# Substitutions in an antibody Fv against a PqqA binding protein

The target is a PqqA binding protein from Pseudomonadota, or possibly one domain of it. The modelled site is largely helical, with adjoining strands and loops, and mixes hydrophobic side chains with several acidic ones.

Target sequence: MNDPETTPPEIRRDAVPRIARGHRLQFEPAQDCHVLLYPEGMVTLNPSAAEILGRCDGARTVAELCAALSADFGGAAVDDDVHHFLQLARSHGWVTLD

Starting Fv: VH: QVQLQESGPGLVKPSETLSLTCTVSGFSITKAHLHWVRQAPGKGLEWLGVIGIRGYTNYNTPFTSRLTISVDTSKNQFSLKLSSVTAADTAVYYCARSDFSAIDHWGQGTLVTVSS VL: EIVLTQSPDFQSVTPKEKVTITCRASQSVYSGLHWYQQKPDQSPKLLIKHASTLMSGIPSRFSGSGSGTDFTLTINSLEAEDAATYYCQQYYSSPMTFGQGTKLEIK

Co-folded model of the target and the binder:
């Protein structure tokens, strides 16, 4: 199952992520956190997931998203984190890419 | 050099509020996610919560009604308040940071004992 | 919430042996899993991020593998200094959770 030759394709840096139709990123003031809403339920997001999903607007590439996040995190290298999260989000149908 | 140091009382009475401060140096607390993690004597690590770079929090489910994590940017500090403590809250408390997802810097930890 | 179940809870090991520790997630976390080492009376130390990326300064005898729900930390030739408790941790689903820990002791 987790064979290197069956590893999911990497997320291209020029892909353009967008929150999938039927999903909505929403801030919940009572719990001071973000959730992702969809018809069958919701997912409570940690701050890192919320930062990435908040930039999945269908208008910026993965490279641009990483640059924006890195600046917000004091220049931290975030590419691996963004890549791994977008793979998870794609698999759950939370985002589309290109 | 990134450093985090916990401070606060080592003994807290049952039903009172446990209050800890983490003093940070080597980075701005507005540029990293800031965590509290605890470890009861002889037990495993228990994640309590995080405050993100925009001030948003996530708390572990058992603590949502008792836990507050807050920041003081002027002092480069963040804090923990855990209300209504019992003996089950006796633990070593760690403050920590993550650049994004991995907790790569940890404080030394401070033991807090809840006892009458 | 995602429960991480480590196996074994405890293992008594001989130096130079290969040691394998597993972590099973109750639902897929893809590669969003980290491994930490905690030696007695010390703070945890990040060993491996994203299932398989070895952190700088960590000896090459440590490796990680897996994705989805099944993850493995391997110590290829155990040294006495590796006696510690090891934790897996997932980070992309709230709440963040740790496994219960695997304690390695030297025989």
């Amino acid at each position: 199952m987790n064979d290197p030759e069956t590893t999911p394709p990497e997320i291209r840096r020029d892909a353009v992520p967008r929150i999938a139709r039927g999903h909505r990123l929403q801030f919940e003031p009572a719990q001071d956190c973000h959730v992702l809403l969809y018809p069958e339920g919701m997912v409570t997001l940690n701050p890192s997931a919320a930062e990435i999903l908040g930039r999945c607007d269908g208008a910026r590439t993965v490279a641009e998203l990483c640059a924006a996040l890195s600046a917000d995190f004091g220049g931290a290298a975030v590419d691996d984190d963004v890549h791994h999260f977008l793979q998870l989000a794609r698999s759950h149908g939370w985002v589309t890419l290109d | 050099q990134v450093q985090l140091q916990e401070s606060g009382p080592g003994l807290v009475k049952p039903s009172e509020t446990l209050s800890l401060t983490c003093t940070v140096s080597g980075f701005s607390i507005t540029k990293a996610h800031l965590h509290w993690v605890r470890q009861a004597p002889g037990k495993g690590l228990e994640w309590l919560g995080v405050i993100g770079i925009r001030g948003y929090t996530n708390y572990n489910t058992p603590f949502t009604s008792r836990l507050t994590i807050s920041v003081d940017t002027s002092k480069n500090q963040f804090s923990l308040k855990l209300s209504s403590v019992t003996a089950a809250d006796t633990a070593v408390y760690y403050c920590a940071r993550s650049d994004f997802s991995a907790i790569d810097h940890w404080g030394q930890g401070t033991l807090v004992t809840v006892s009458s | 919430e995602i429960v991480l179940t480590q196996s074994p809870d405890f293992q008594s090991v001989t130096p130079k042996e290969k040691v394998t520790i597993t972590c099973r997630a109750s639902q897929s976390v893809y590669s969003g899993l980290h491994w930490y080492q905690q030696k007695p009376d010390q703070s945890p130390k990040l060993l491996i991020k994203h299932a398989s990326t070895l952190m700088s300064g960590i000896p090459s005898r440590f490796s990680g593998s897996g994705s989805g729900t099944d993850f493995t930390l391997t110590i290829n030739s155990l040294e006495a200094e590796d006696a510690a408790t090891y934790y897996c941790q997932q980070y992309y689903s709230s709440p963040m959770t740790f496994g219960q820990g695997t304690k390695l002791e030297i025989k």

HC and LC mark the binder's heavy and light chains, and residues without a chain label belong to the target. Numbering is sequential along each chain and follows no antibody scheme. All structures and outcomes here are computed predictions, judged by a model's score and not measured.

## HC Gly52→Ser and HC Phe100→Leu

The mutant combining HC Gly52→Ser and HC Phe100→Leu is superior to the starting design by the score and becomes the running best. In CDR-H2, glycine only grazes Pro47, whereas serine rests against it. In CDR-H3, leucine keeps the backbone hydrogen bond to Ser48 and the packing against Ser48, Phe73, Val78 and Asp81, but gives up Ile52 and Leu69. Serine may fill a small gap, or leucine may fit more comfortably than a ring; their effects cannot be separated.

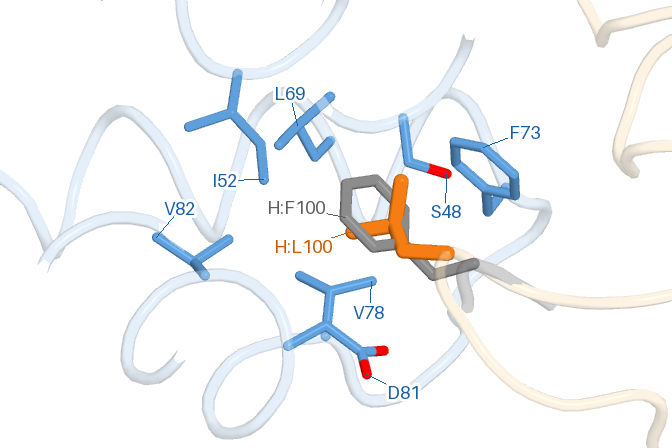
HC Phe100→Leu near Ser48, Ile52, Leu69, Phe73, Val78 and Asp81, with the old side chain gray, the new one orange and target residues blue. Throughout, dashed lines are the polar contacts of just the one model drawn; only those that persist from model to model count as bonds in the text.

## HC Tyr56→Arg

With HC Tyr56→Arg, the modelled interaction gets weaker, so tyrosine stays. This CDR-H2 ring lies against Phe27, Asp32 and His34. Arginine adds a salt bridge to Asp32 but loses His34, which suggests that broad aromatic packing suits these strands better than a charge pair.

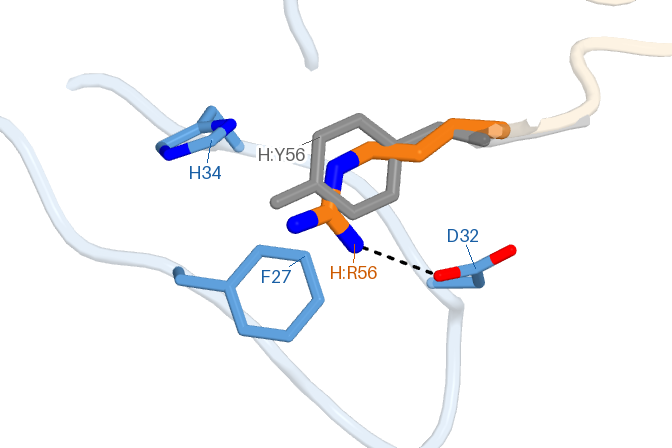
HC Tyr56→Arg beside Phe27, Asp32 and His34.

## HC His33→Phe

HC His33→Phe scores about level with the running best and is not kept. The CDR-H1 histidine touches Pro47 and Phe73 and hydrogen-bonds to Ser48. Phenylalanine cannot make that bond, but adds packing against Ser48 and Glu51. Several CDR-H2 contacts also disappear, so gains and losses may cancel.

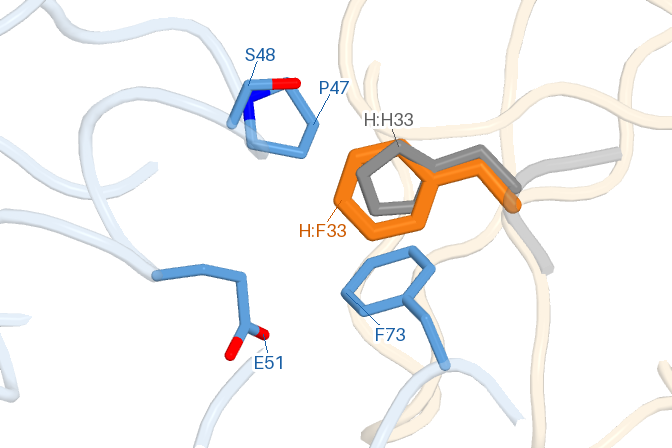
HC His33→Phe with Pro47, Ser48, Glu51 and Phe73.

## HC Lys31→Arg and HC Arg54→Glu

Together, HC Lys31→Arg and HC Arg54→Glu are inferior by the score, and both are dropped. In CDR-H1, the new arginine still reaches Gly74 and the backbone of Ala71 but loses Phe73. In CDR-H2, HC Arg54 forms salt bridges with Glu51 and Asp72, while glutamate finds no lasting partner. Placing an acid near two acids is a plausible cause, although neither substitution is tested alone.

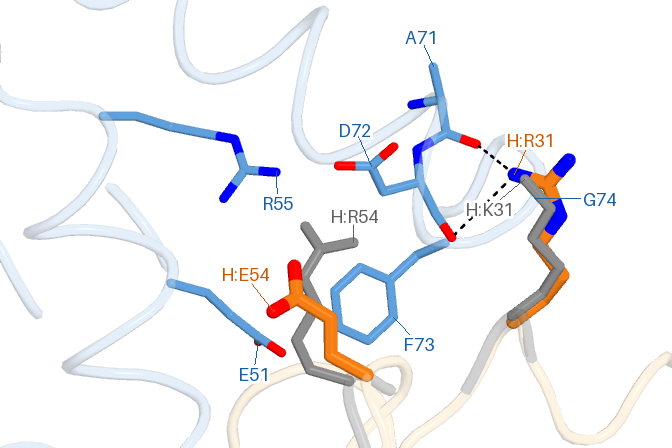
HC Lys31→Arg and HC Arg54→Glu with Glu51, Arg55, Ala71, Asp72, Phe73 and Gly74.

## HC Gly55→Pro

The modelled interaction hardly changes with HC Gly55→Pro, and glycine remains. Proline loses the faint contact this CDR-H2 position has with Asp32, and neighbouring HC Arg54 loses its salt bridge to Asp72. The loop appears to tolerate both a stiffer backbone and the loss of that bridge.

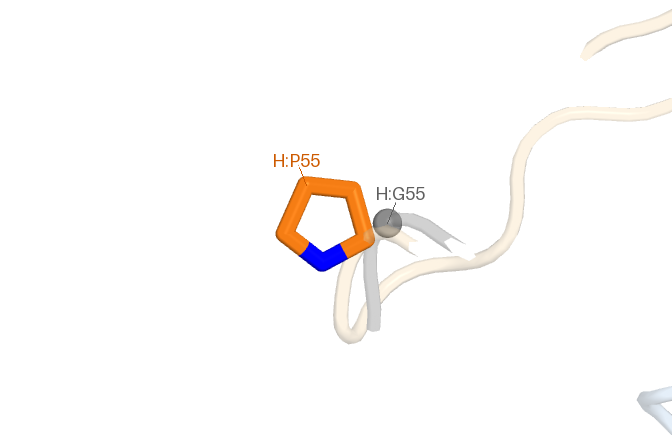
HC Gly55→Pro, with no target residue near enough to be drawn.

## LC Ser94→Val

LC Ser94→Val makes the modelled interaction stronger and joins the running best. Serine in this CDR-L3 position only brushes Asn46, while valine packs against it. No other contact changes, so the likely benefit is a closer local fit from the branched side chain. Even a polar residue like asparagine offers surface for packing.

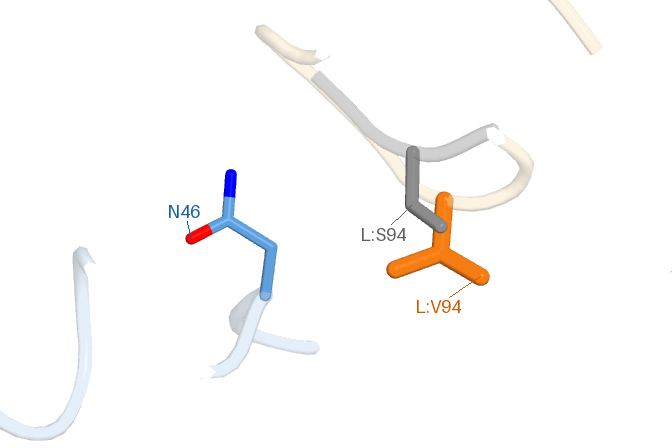
LC Ser94→Val next to Asn46.

## HC Thr57→Arg

By the score, HC Thr57→Arg is roughly neutral, so it is left out. The CDR-H2 threonine hydrogen-bonds to Asp32 through both backbone and side chain. Arginine keeps only the backbone bond and forms no salt bridge despite the nearby acid.

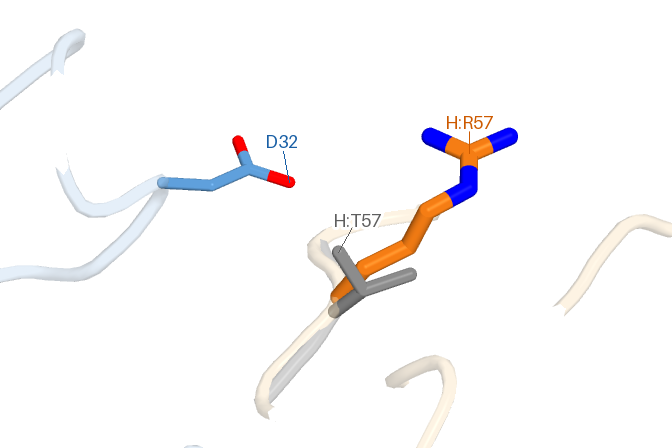
HC Thr57→Arg next to Asp32.

## HC His33→Phe with LC Val94 present

On the running best that now carries LC Val94, HC His33→Phe again leaves the score about the same and is not adopted. The ring keeps Pro47 and Phe73 and trades the Ser48 hydrogen bond for packing. As before, HC Ser52 loses Pro47, perhaps because the two binder residues compete for that surface.

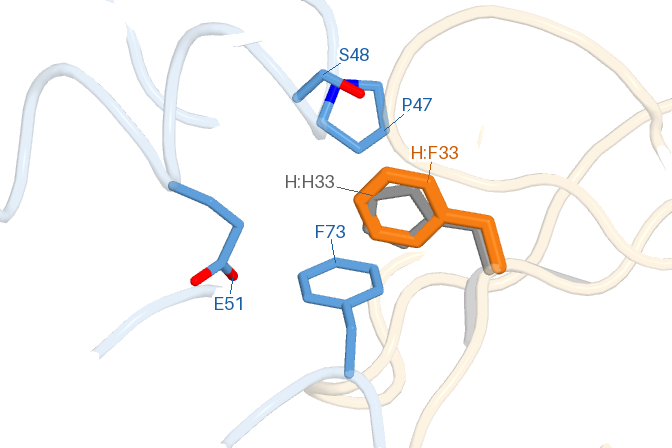
HC His33→Phe among Pro47, Ser48, Glu51 and Phe73.

## HC Ser101→Lys

The modelled interaction gets much weaker with HC Ser101→Lys, which is discarded. The CDR-H3 serine hydrogen-bonds to Asp81; lysine merely lies against it, without a salt bridge. LC His50 also loses a hydrogen bond to Asp80. Lysine is probably too long to place its charge where the short hydroxyl fits.

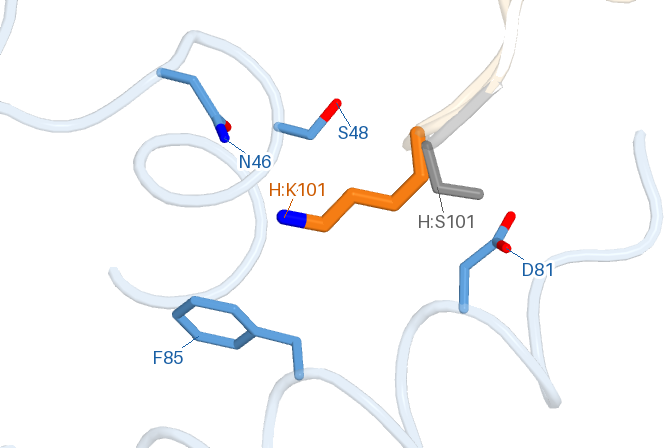
HC Ser101→Lys with Asn46, Ser48, Asp81 and Phe85.

## HC Gly55→Gln

HC Gly55→Gln makes no appreciable difference to the score, and the running best stands. Like glycine, glutamine only skims Asp32, although HC Asn58 gains a hydrogen bond to that residue's backbone. Taken with the proline mutant, this suggests a permissive position.

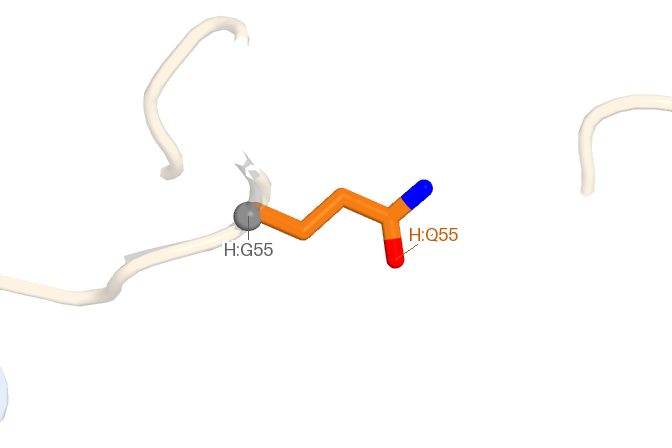
HC Gly55→Gln, with no target residue within drawing range.

## HC Ala32→Asp

The HC Ala32→Asp mutant is far inferior by the score, so alanine stays. Either residue at this CDR-H1 position has only marginal contact with Phe73, and the one loss elsewhere is LC Tyr91 against Pro47. The contacts do not explain so large a drop. A poorly solvated charge or a disturbed loop is possible.

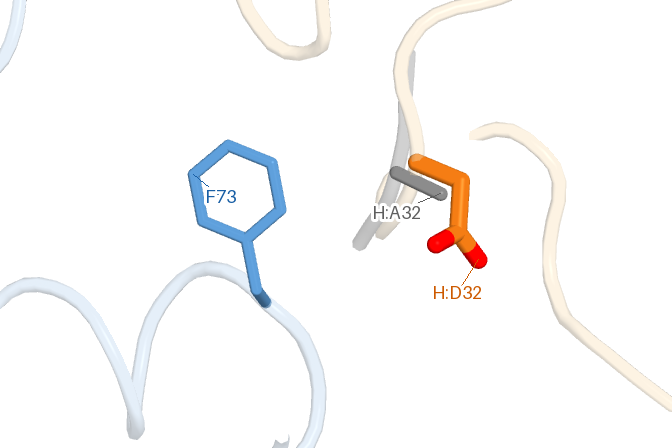
HC Ala32→Asp near Phe73.

## LC His50→Ser

LC His50→Ser weakens the modelled interaction and is not carried forward. The CDR-L2 histidine hydrogen-bonds to Asp80 and Asp81 and sits against Asp81 and His84. Serine scarcely reaches Asp81, and LC Ser31 loses its bond to His84. This position seems to need reach as well as polarity.

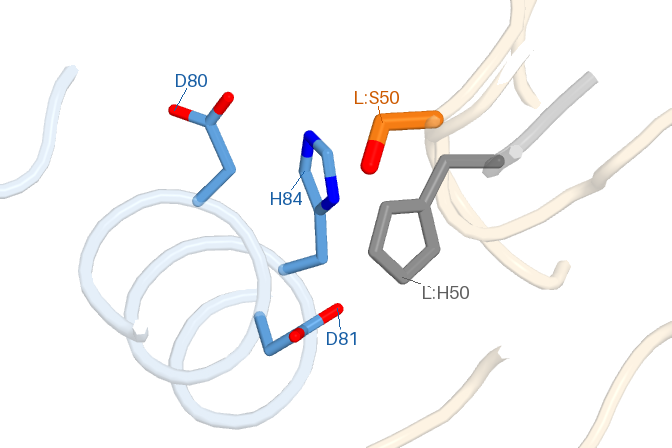
LC His50→Ser facing Asp80, Asp81 and His84.

## HC Asn58→Trp

HC Asn58→Trp roughly ties with the running best by the score and is set aside. Asparagine makes only glancing contacts from CDR-H2. Tryptophan covers His34, Asn46, Pro47 and Ala50 and hydrogen-bonds to the Leu45 backbone. However, HC His33 loses its bond to Ser48, HC Ser52 leaves Pro47, and HC Arg54 no longer packs against Glu51. These losses may offset what the large ring adds.

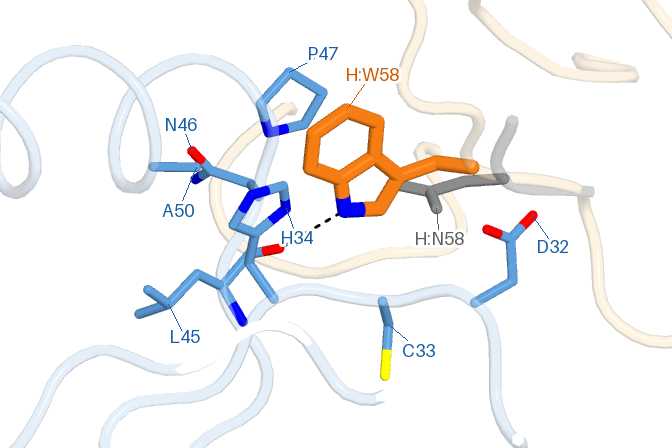
HC Asn58→Trp with His34, Leu45, Asn46, Pro47 and Ala50.

## HC Ile53→Phe

After HC Ile53→Phe, the modelled interaction is far weaker, and isoleucine is retained. Both side chains meet Glu51, Asp72 and Phe73 from CDR-H2. The bond from LC His50 to Asp80 goes, but it also goes in the neutral HC Thr57→Arg mutant, so the contacts offer no clear explanation. The ring may simply be the less suitable shape.

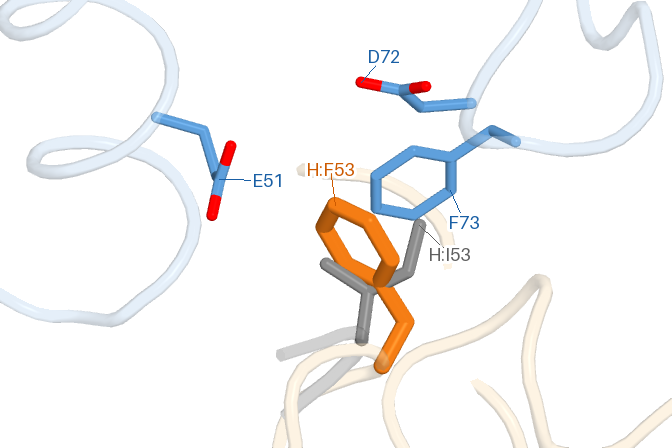
HC Ile53→Phe beside Glu51, Asp72 and Phe73.

## HC Asp99→Ser

HC Asp99→Ser is superior by the score and enters the running best. The CDR-H3 aspartate sits close to Asp81, another negative charge. Serine removes that pairing, touches Phe73 and makes a backbone hydrogen bond to Ser48, while HC Leu100 gains Ile52 and Leu69. Relief from repulsion plausibly lets the loop settle against the hydrophobic patch.

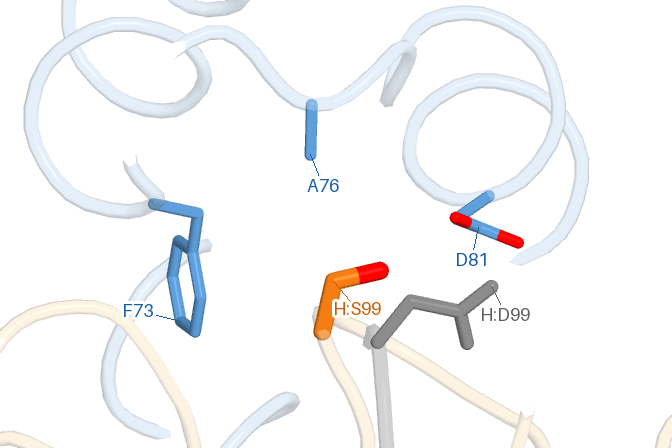
HC Asp99→Ser with Phe73, Ala76 and Asp81.

## HC Thr57→Val

The score is essentially unmoved by HC Thr57→Val, so threonine remains. Valine lacks the hydroxyl that bonds to Asp32 but keeps the backbone bond, as arginine does, so the hydroxyl looks dispensable. Elsewhere, LC Tyr92 gains a backbone bond to Asn46 and HC Ser99 loses its bond to Ser48.

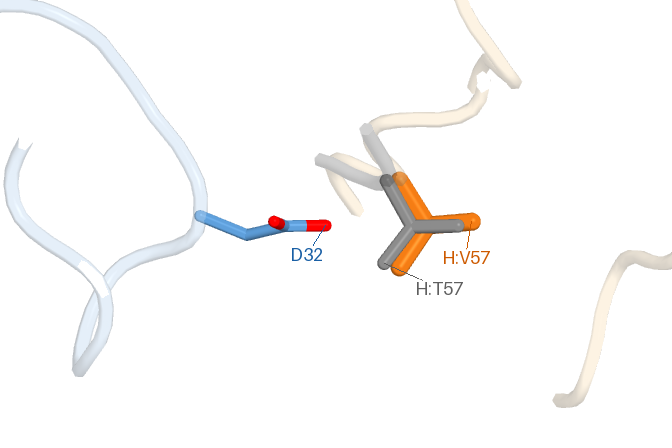
HC Thr57→Val next to Asp32.

## The overall best and what the predictions favor

The best design carries HC Gly52→Ser, HC Asp99→Ser, HC Phe100→Leu and LC Ser94→Val. It is far superior to the start by the score, and its interface is predicted with confidence.

Final Fv: VH: QVQLQESGPGLVKPSETLSLTCTVSGFSITKAHLHWVRQAPGKGLEWLGVISIRGYTNYNTPFTSRLTISVDTSKNQFSLKLSSVTAADTAVYYCARSSLSAIDHWGQGTLVTVSS VL: EIVLTQSPDFQSVTPKEKVTITCRASQSVYSGLHWYQQKPDQSPKLLIKHASTLMSGIPSRFSGSGSGTDFTLTINSLEAEDAATYYCQQYYSVPMTFGQGTKLEIK

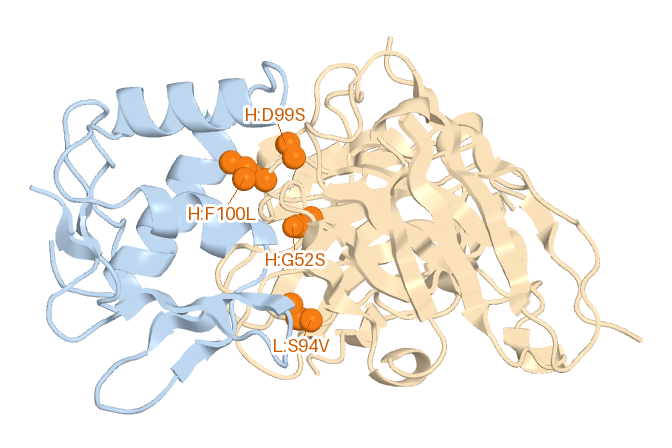
The whole final complex, with the target pale blue, the binder pale orange and side chains that differ from the start as orange spheres.

In CDR-H3, the predictions favor small, uncharged serines at HC positions 99 and 101, flanking a hydrophobic HC Leu100 that covers Ile52, Leu69, Phe73 and Val78. That leucine is only assessed together with HC Ser52, which sits on Pro47. Asp81 takes hydrogen bonds from HC Ser101 and LC His50, plus a salt bridge from framework LC Lys49.

Around this centre, they favor a small HC Ala32, a branched HC Ile53 against Phe73, an aromatic HC Tyr56 on Phe27 and His34, and LC Val94 against Asn46. A positive HC Arg54 near Glu51 and Asp72 probably helps too. HC positions 33, 55, 57 and 58 tolerate the substitutions tried, without gain.

The predictions argue against acids at HC positions 32 and 99, and probably 54, as well as phenylalanine at HC position 53 and a short side chain at LC position 50. Positive charge is no general remedy for this acidic site either: the modelled interaction weakens with lysine at HC position 101 or arginine at HC position 56, where fit appears to count for more than charge.